# Mutating a minibinder against a SgcJ/EcaC family oxidoreductase

The site on this Myxococcaceae target, a SgcJ/EcaC family oxidoreductase, poses a mixed chemical problem. Nonpolar side chains, including adjacent prolines, lie among positive charges and exposed backbone groups, so a binder must cover greasy surface while accommodating polar neighbors.

Target sequence: MALAFPLPCVGCAHVDRSRDEATIREQVDAQTAAWNRQDAVAWSQDFTRDADFINIVGMLLEGHEQIESRHAAVFASIFKGSQSKVTVRRLSFTTDDVAVVDTVHEVTGFNGLPPGVQPTEPGLLRTQMRYVMKRVDGKWRIVAGQNTDVKPRP

Starting binder, 65 residues: MERLIRLFREYVETGDESIPDGLSEIDQDIFNDMKFYYNDFFEDDPEFFEYMEDQLPQLYDNFSR

Nothing was measured in the laboratory: all structures and outcomes were computed by prediction. Each step mutated the reference, meaning the best design so far, and was compared with it. Mutated positions belong to the binder, and their contact partners to the target unless stated otherwise.

## 1. Y37L + Y51T

Tyr37, in helix 2, lay against Ile78, Leu113, Pro114 and Pro115 and hydrogen-bonded to the Leu113 backbone. Tyr51, in helix 3, touched Pro115. The modelled interface deteriorated sharply, and the binder could not be placed reliably. Aromatic rings stack well on proline, so losing either may have mattered.

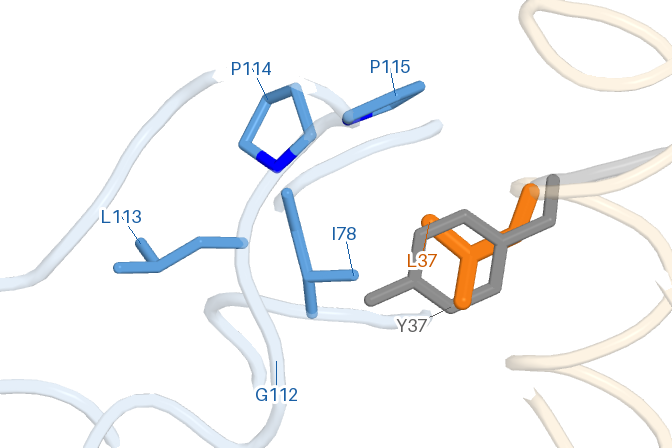
Y37L near Ile78 and Leu113 to Pro115, with the old side chain gray, the new one orange and target residues blue. Each close-up shows one of several predicted models, with close polar atoms joined by dashes; the text follows the consensus of the predictions, so the two can differ.

## 2. F36E + R65L

Phe36, in helix 2, rested on Arg70, Val74, Ser77 and Ile78, while the terminal Arg65 only grazed Gly123. The variant scored far below the reference. Its binding position was uncertain, plausibly because a carboxylate is costly to bury against valine and isoleucine.

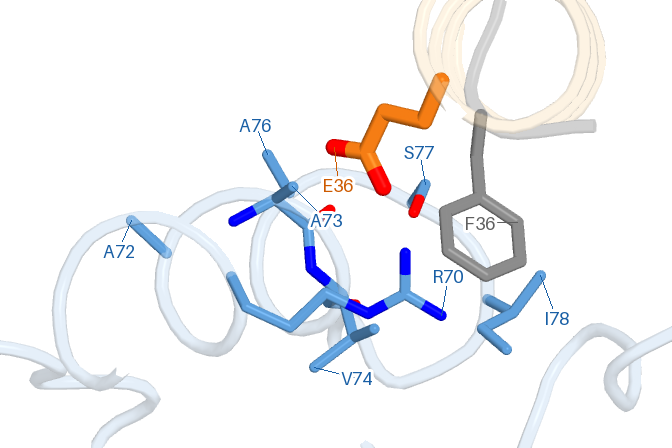
F36E, overlaid on the earlier pose, near Arg70, Val74, Ser77 and Ile78.

## 3. F41P + F63L

Phe41, in helix 2, contacted Val57, Pro114 and Pro115, and Phe63, in helix 3, leaned on Asn111. This pair was predicted to be very harmful. No dependable complex emerged; both rings were gone, and proline may also have distorted the helix.

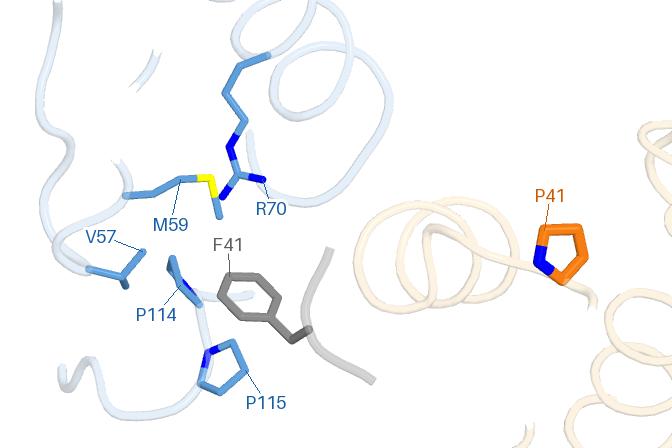
F41P, overlaid on the earlier pose, near Val57, Pro114 and Pro115.

## 4. D33F + Y37N

Asp33, in helix 2, touched Ile78 and hydrogen-bonded to its backbone, while Tyr37 bridged Ile78 and the proline loop. The design came out behind in the prediction, with no trustworthy placement. Asparagine was probably too short to replace tyrosine, and phenylalanine may have crowded Ile78.

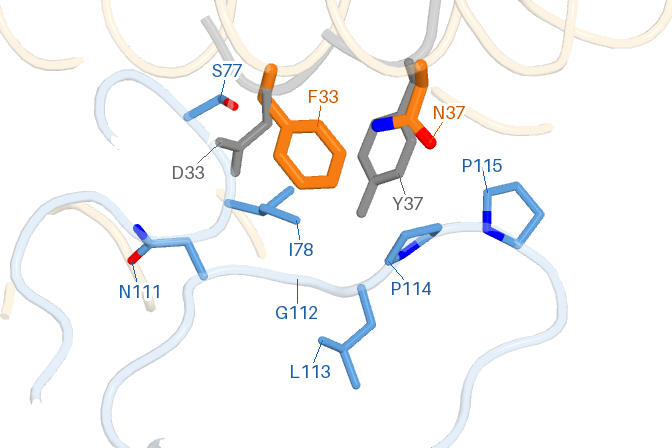
Y37N + D33F near Ser77, Ile78 and Asn111 to Pro115.

## 5. F36M + F41W

Phe36 covered the patch around Val74, and Phe41 the one between Val57 and the prolines. The modelled interaction got weaker, and the binding mode was unresolved. Both replacements were hydrophobic, suggesting that shape also mattered at one or both positions.

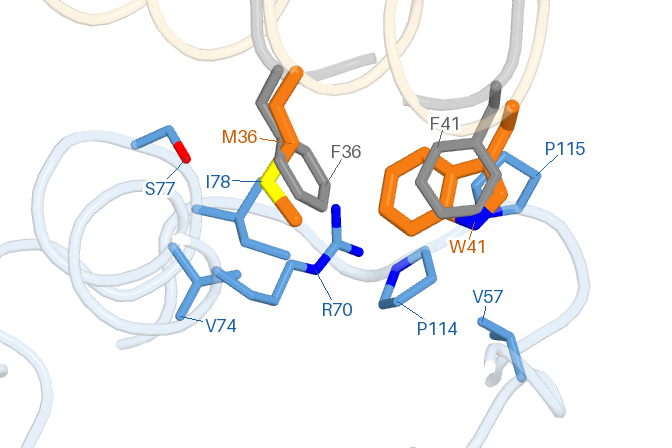
F36M + F41W near Val57, Val74, Ile78 and Pro115.

## 6. D33S + Y51W

Asp33 was bonded to the Ile78 backbone, and Tyr51 sat on Pro115. The modelled interface improved greatly, and this variant became the reference. Ser33 merely brushed Ser77 and Ile78, while Trp51 kept the Pro115 contact. Binder Asp29 now nestled against Lys80, its salt-bridge partner, though binder Phe36 left Ser77. A broader ring on proline or a smaller, uncharged residue beside Ile78 could explain the gain.

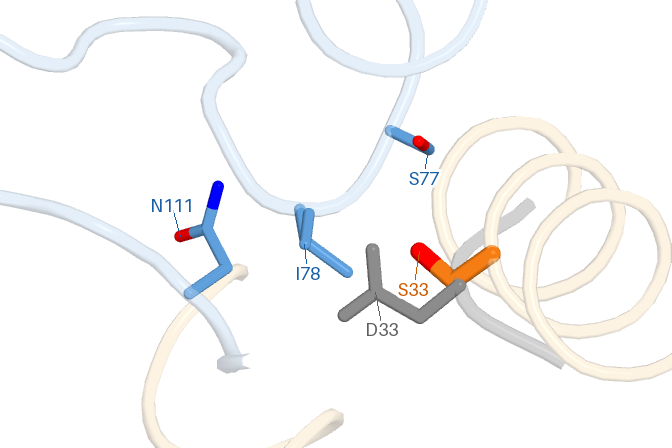
D33S near Ser77, Ile78 and Asn111.

## 7. N32I + P46E

Asn32, in helix 2, skimmed Ala76 and Ser77, and Pro46, in helix 3, had no lasting target contact. The pair was predicted to be helpful and was carried into the new reference. Ile32 settled on Ala76, while Glu46 made no consistent contact. Binder Phe36 regained Ser77, and binder Leu59 reached Asn111. Isoleucine likely suited alanine's methyl group, although an indirect benefit from Glu46 could not be excluded.

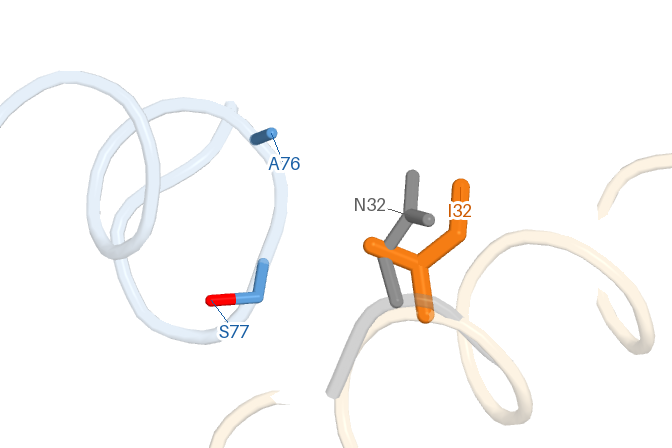
N32I near Ala76 and Ser77.

## 8. D40N + E43G

Asp40, in helix 2, formed a salt bridge with Arg70, whereas Glu43, in the following loop, had no regular partner. The variant came out far behind in the prediction. Asn40 kept a hydrogen bond to Arg70 without the charge pairing, and Gly43 made no steady contact. Binder Phe41 lost Val57, Pro114 and Met59, which it also touched in the reference. Either the missing charge or a loop loosened by glycine may have shifted the helix end.

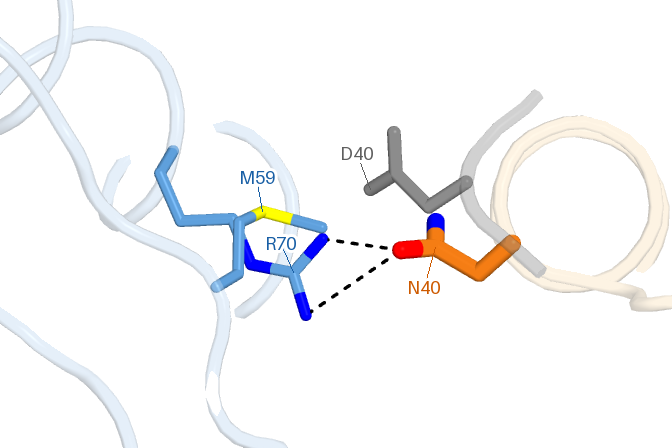
D40N near Arg70 and Met59.

## 9. S33E + F63L

Ser33 sat lightly beside Ser77 and Ile78, and Phe63 lay on Asn111. The modelled interaction became much weaker. Glu33 pressed on Ser77, Ile78 and Asn111, and Leu63 still touched Asn111, but binder Asp29 and Leu59 lost their packing on Lys80 and Asn111, respectively. The longer residue at 33 may have wedged the partners apart, or leucine may have substituted poorly for the ring.

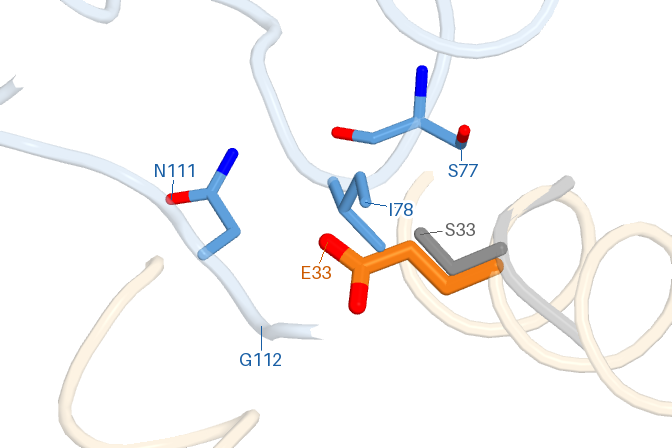
S33E near Ser77, Ile78 and Asn111.

## 10. W51Y + N62R

Trp51 covered Pro115, and Asn62, in helix 3, touched Asn111 and hydrogen-bonded to its backbone. This design scored below the reference. The restored Tyr51 stayed on Pro115, Arg62 met Asn111 without the hydrogen bond, and binder Phe63 picked up Lys80. The smaller ring, the lost bond or both were probably responsible.

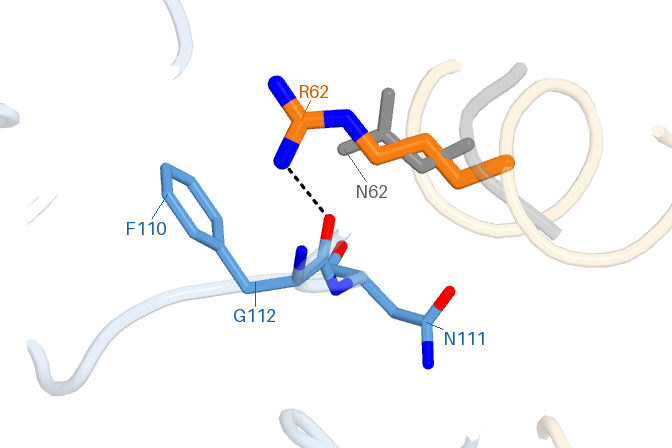
N62R near Phe110, Asn111 and Gly112.

## 11. S33L + F41Y

Ser33 made only glancing contact, while Phe41 spanned Val57, Met59, Pro114 and Pro115. The modelled interface deteriorated markedly. Leu33 reached Ser77, Ile78 and Asn111, and the Asp29 and Leu59 packing vanished as in step 9. Tyr41 kept the prolines and hydrogen-bonded to Arg70, but left Val57 and Met59. Its hydroxyl may have drawn the ring off that nonpolar patch, with crowding at 33 another possible cause.

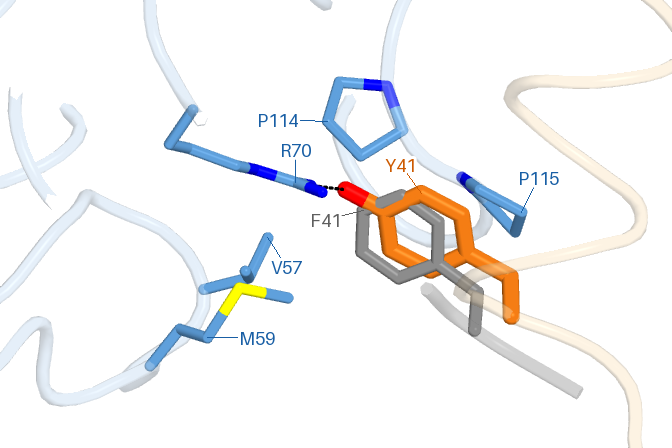
F41Y near Val57, Met59, Arg70, Pro114 and Pro115.

## 12. F41E + F63L

Phe41 occupied the nonpolar patch beside the prolines, and Phe63 flanked Asn111. The mutations were predicted to be strongly harmful, and no credible pose was found. Leu63 had allowed a pose in step 9, so placing a charge among hydrophobic residues at 41 was the likelier problem.

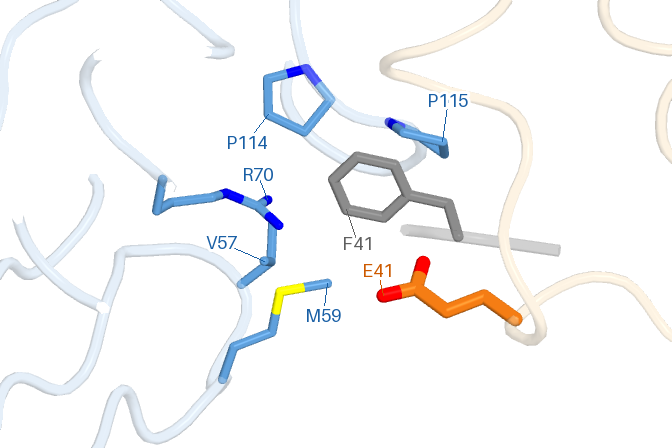
F41E, overlaid on the earlier pose, near Val57, Met59, Pro114 and Pro115.

## 13. I32T + F63R

Ile32 rested on Ala76, and Phe63 on Asn111. The result fell far below the reference in the prediction. Thr32 touched Ser77 instead, and Arg63 hydrogen-bonded to Asn111, while binder Phe41 lost Met59 and binder Leu59 lost Asn111. The new polar bond apparently did not repay the lost nonpolar packing.

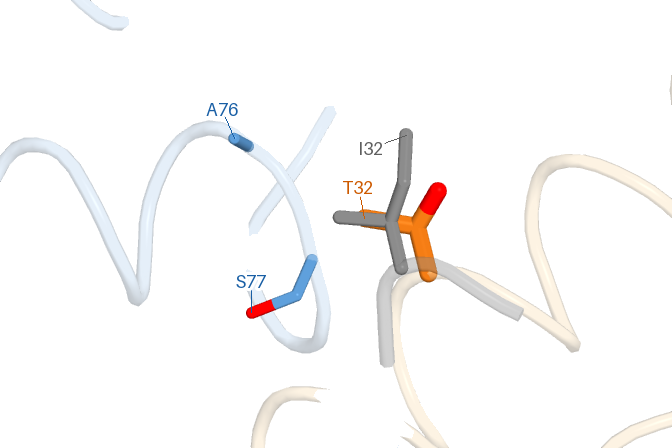
I32T near Ala76 and Ser77.

## 14. I32W + F63Q

The same two contacts, Ile32 with Ala76 and Phe63 with Asn111, were altered. The modelled interaction weakened greatly. Trp32 hardly met Ala76 or Ser77, and Gln63 hydrogen-bonded to Asn111. Binder Phe42 parted from Pro115, and binder Leu59 from Asn111. Tryptophan may have fitted this edge poorly, and a polar residue at 63 again seemed no substitute for phenylalanine.

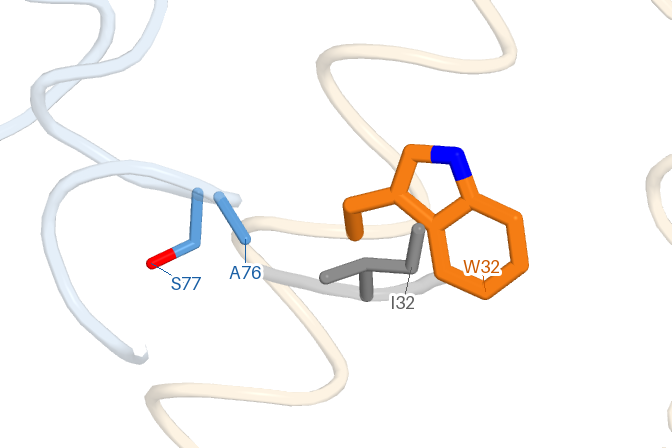
I32W near Ala76 and Ser77.

## 15. S33H + D40M

Ser33 lay just within reach of Ser77 and Ile78, and Asp40 paired with Arg70. The variant finished well behind in the prediction, by a large margin. His33 hydrogen-bonded to the Ser77 backbone and contacted Ile78 and Asn111, while Met40 touched Arg70 without a salt bridge. The Asp29 and Leu59 packing disappeared again, and binder Phe41 left Val57. Both bulk at 33 and a neutral residue at 40 were plausible causes.

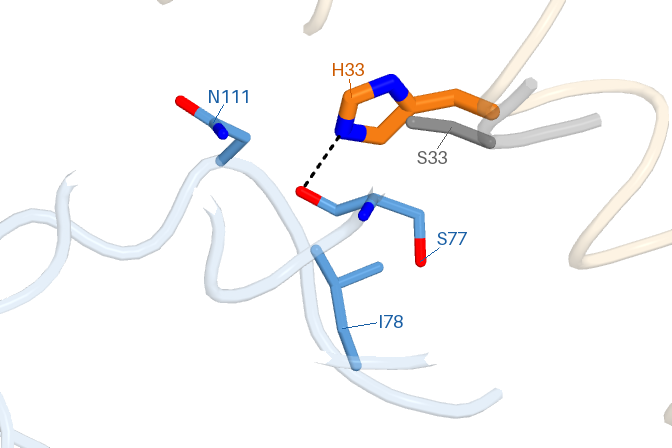
S33H near Ser77, Ile78 and Asn111.

## 16. S33Y + F41M

Ser33 bordered Ile78, and Phe41 joined Val57 and Met59 to the prolines. The modelled interface deteriorated severely, leaving the binder's position undetermined. Tyrosine may have been too large at 33, and flexible methionine lacked the flat face that Phe41 had offered.

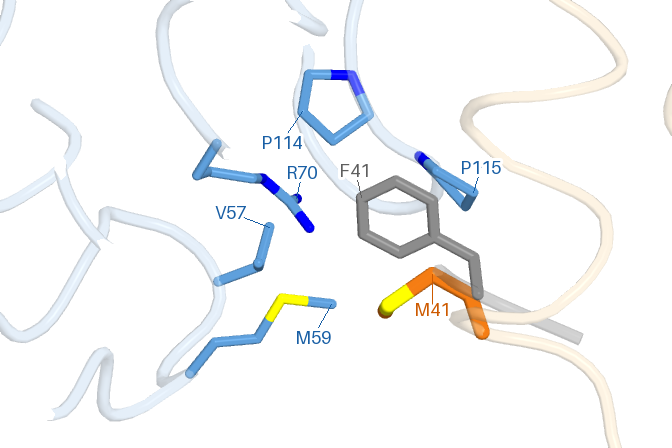
F41M, overlaid on the earlier pose, near Val57, Met59, Pro114 and Pro115.

## What the predictions favor

The best design came from step 7 and carried N32I + D33S + P46E + Y51W. It scored far above the start, with a confidently predicted interface.

Final sequence: MERLIRLFREYVETGDESIPDGLSEIDQDIFISMKFYYNDFFEDDEEFFEWMEDQLPQLYDNFSR

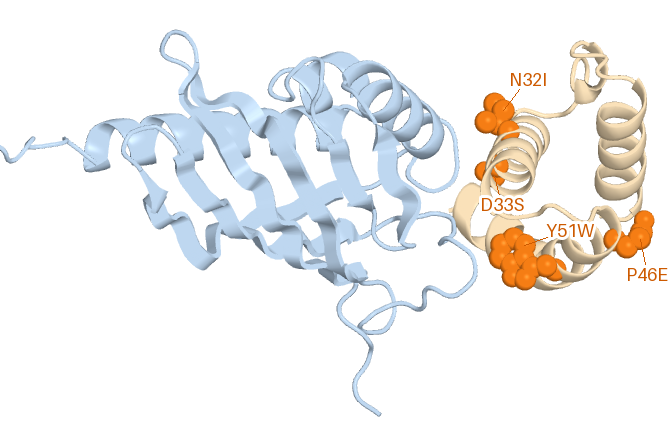
The final complex, with the target pale blue, the binder pale orange and the side chains that differ from the start as orange spheres.

Because mutations came in pairs, preferences at single positions remain inferences. The predictions favored an aromatic core on the binder: Phe36 over Ala73, Val74 and Ile78, Tyr37 bonded to the Leu113 backbone, and Phe41 across Val57, Met59 and the prolines, with Phe42 and Trp51 also on Pro115. Around it, they favored acidic residues at 29 and 40 facing Lys80 and Arg70, isoleucine at 32 against Ala76, and a small residue at 33. The target's Asn111 was best served by Leu59, Phe63 and a backbone hydrogen bond from Asn62.

The predictions argued against replacing the core rings, even with other hydrophobic residues, and against enlarging position 33, neutralizing Asp40 or trading Phe63 for a smaller or polar side chain. New hydrogen bonds did not rescue any variant that gave up existing packing.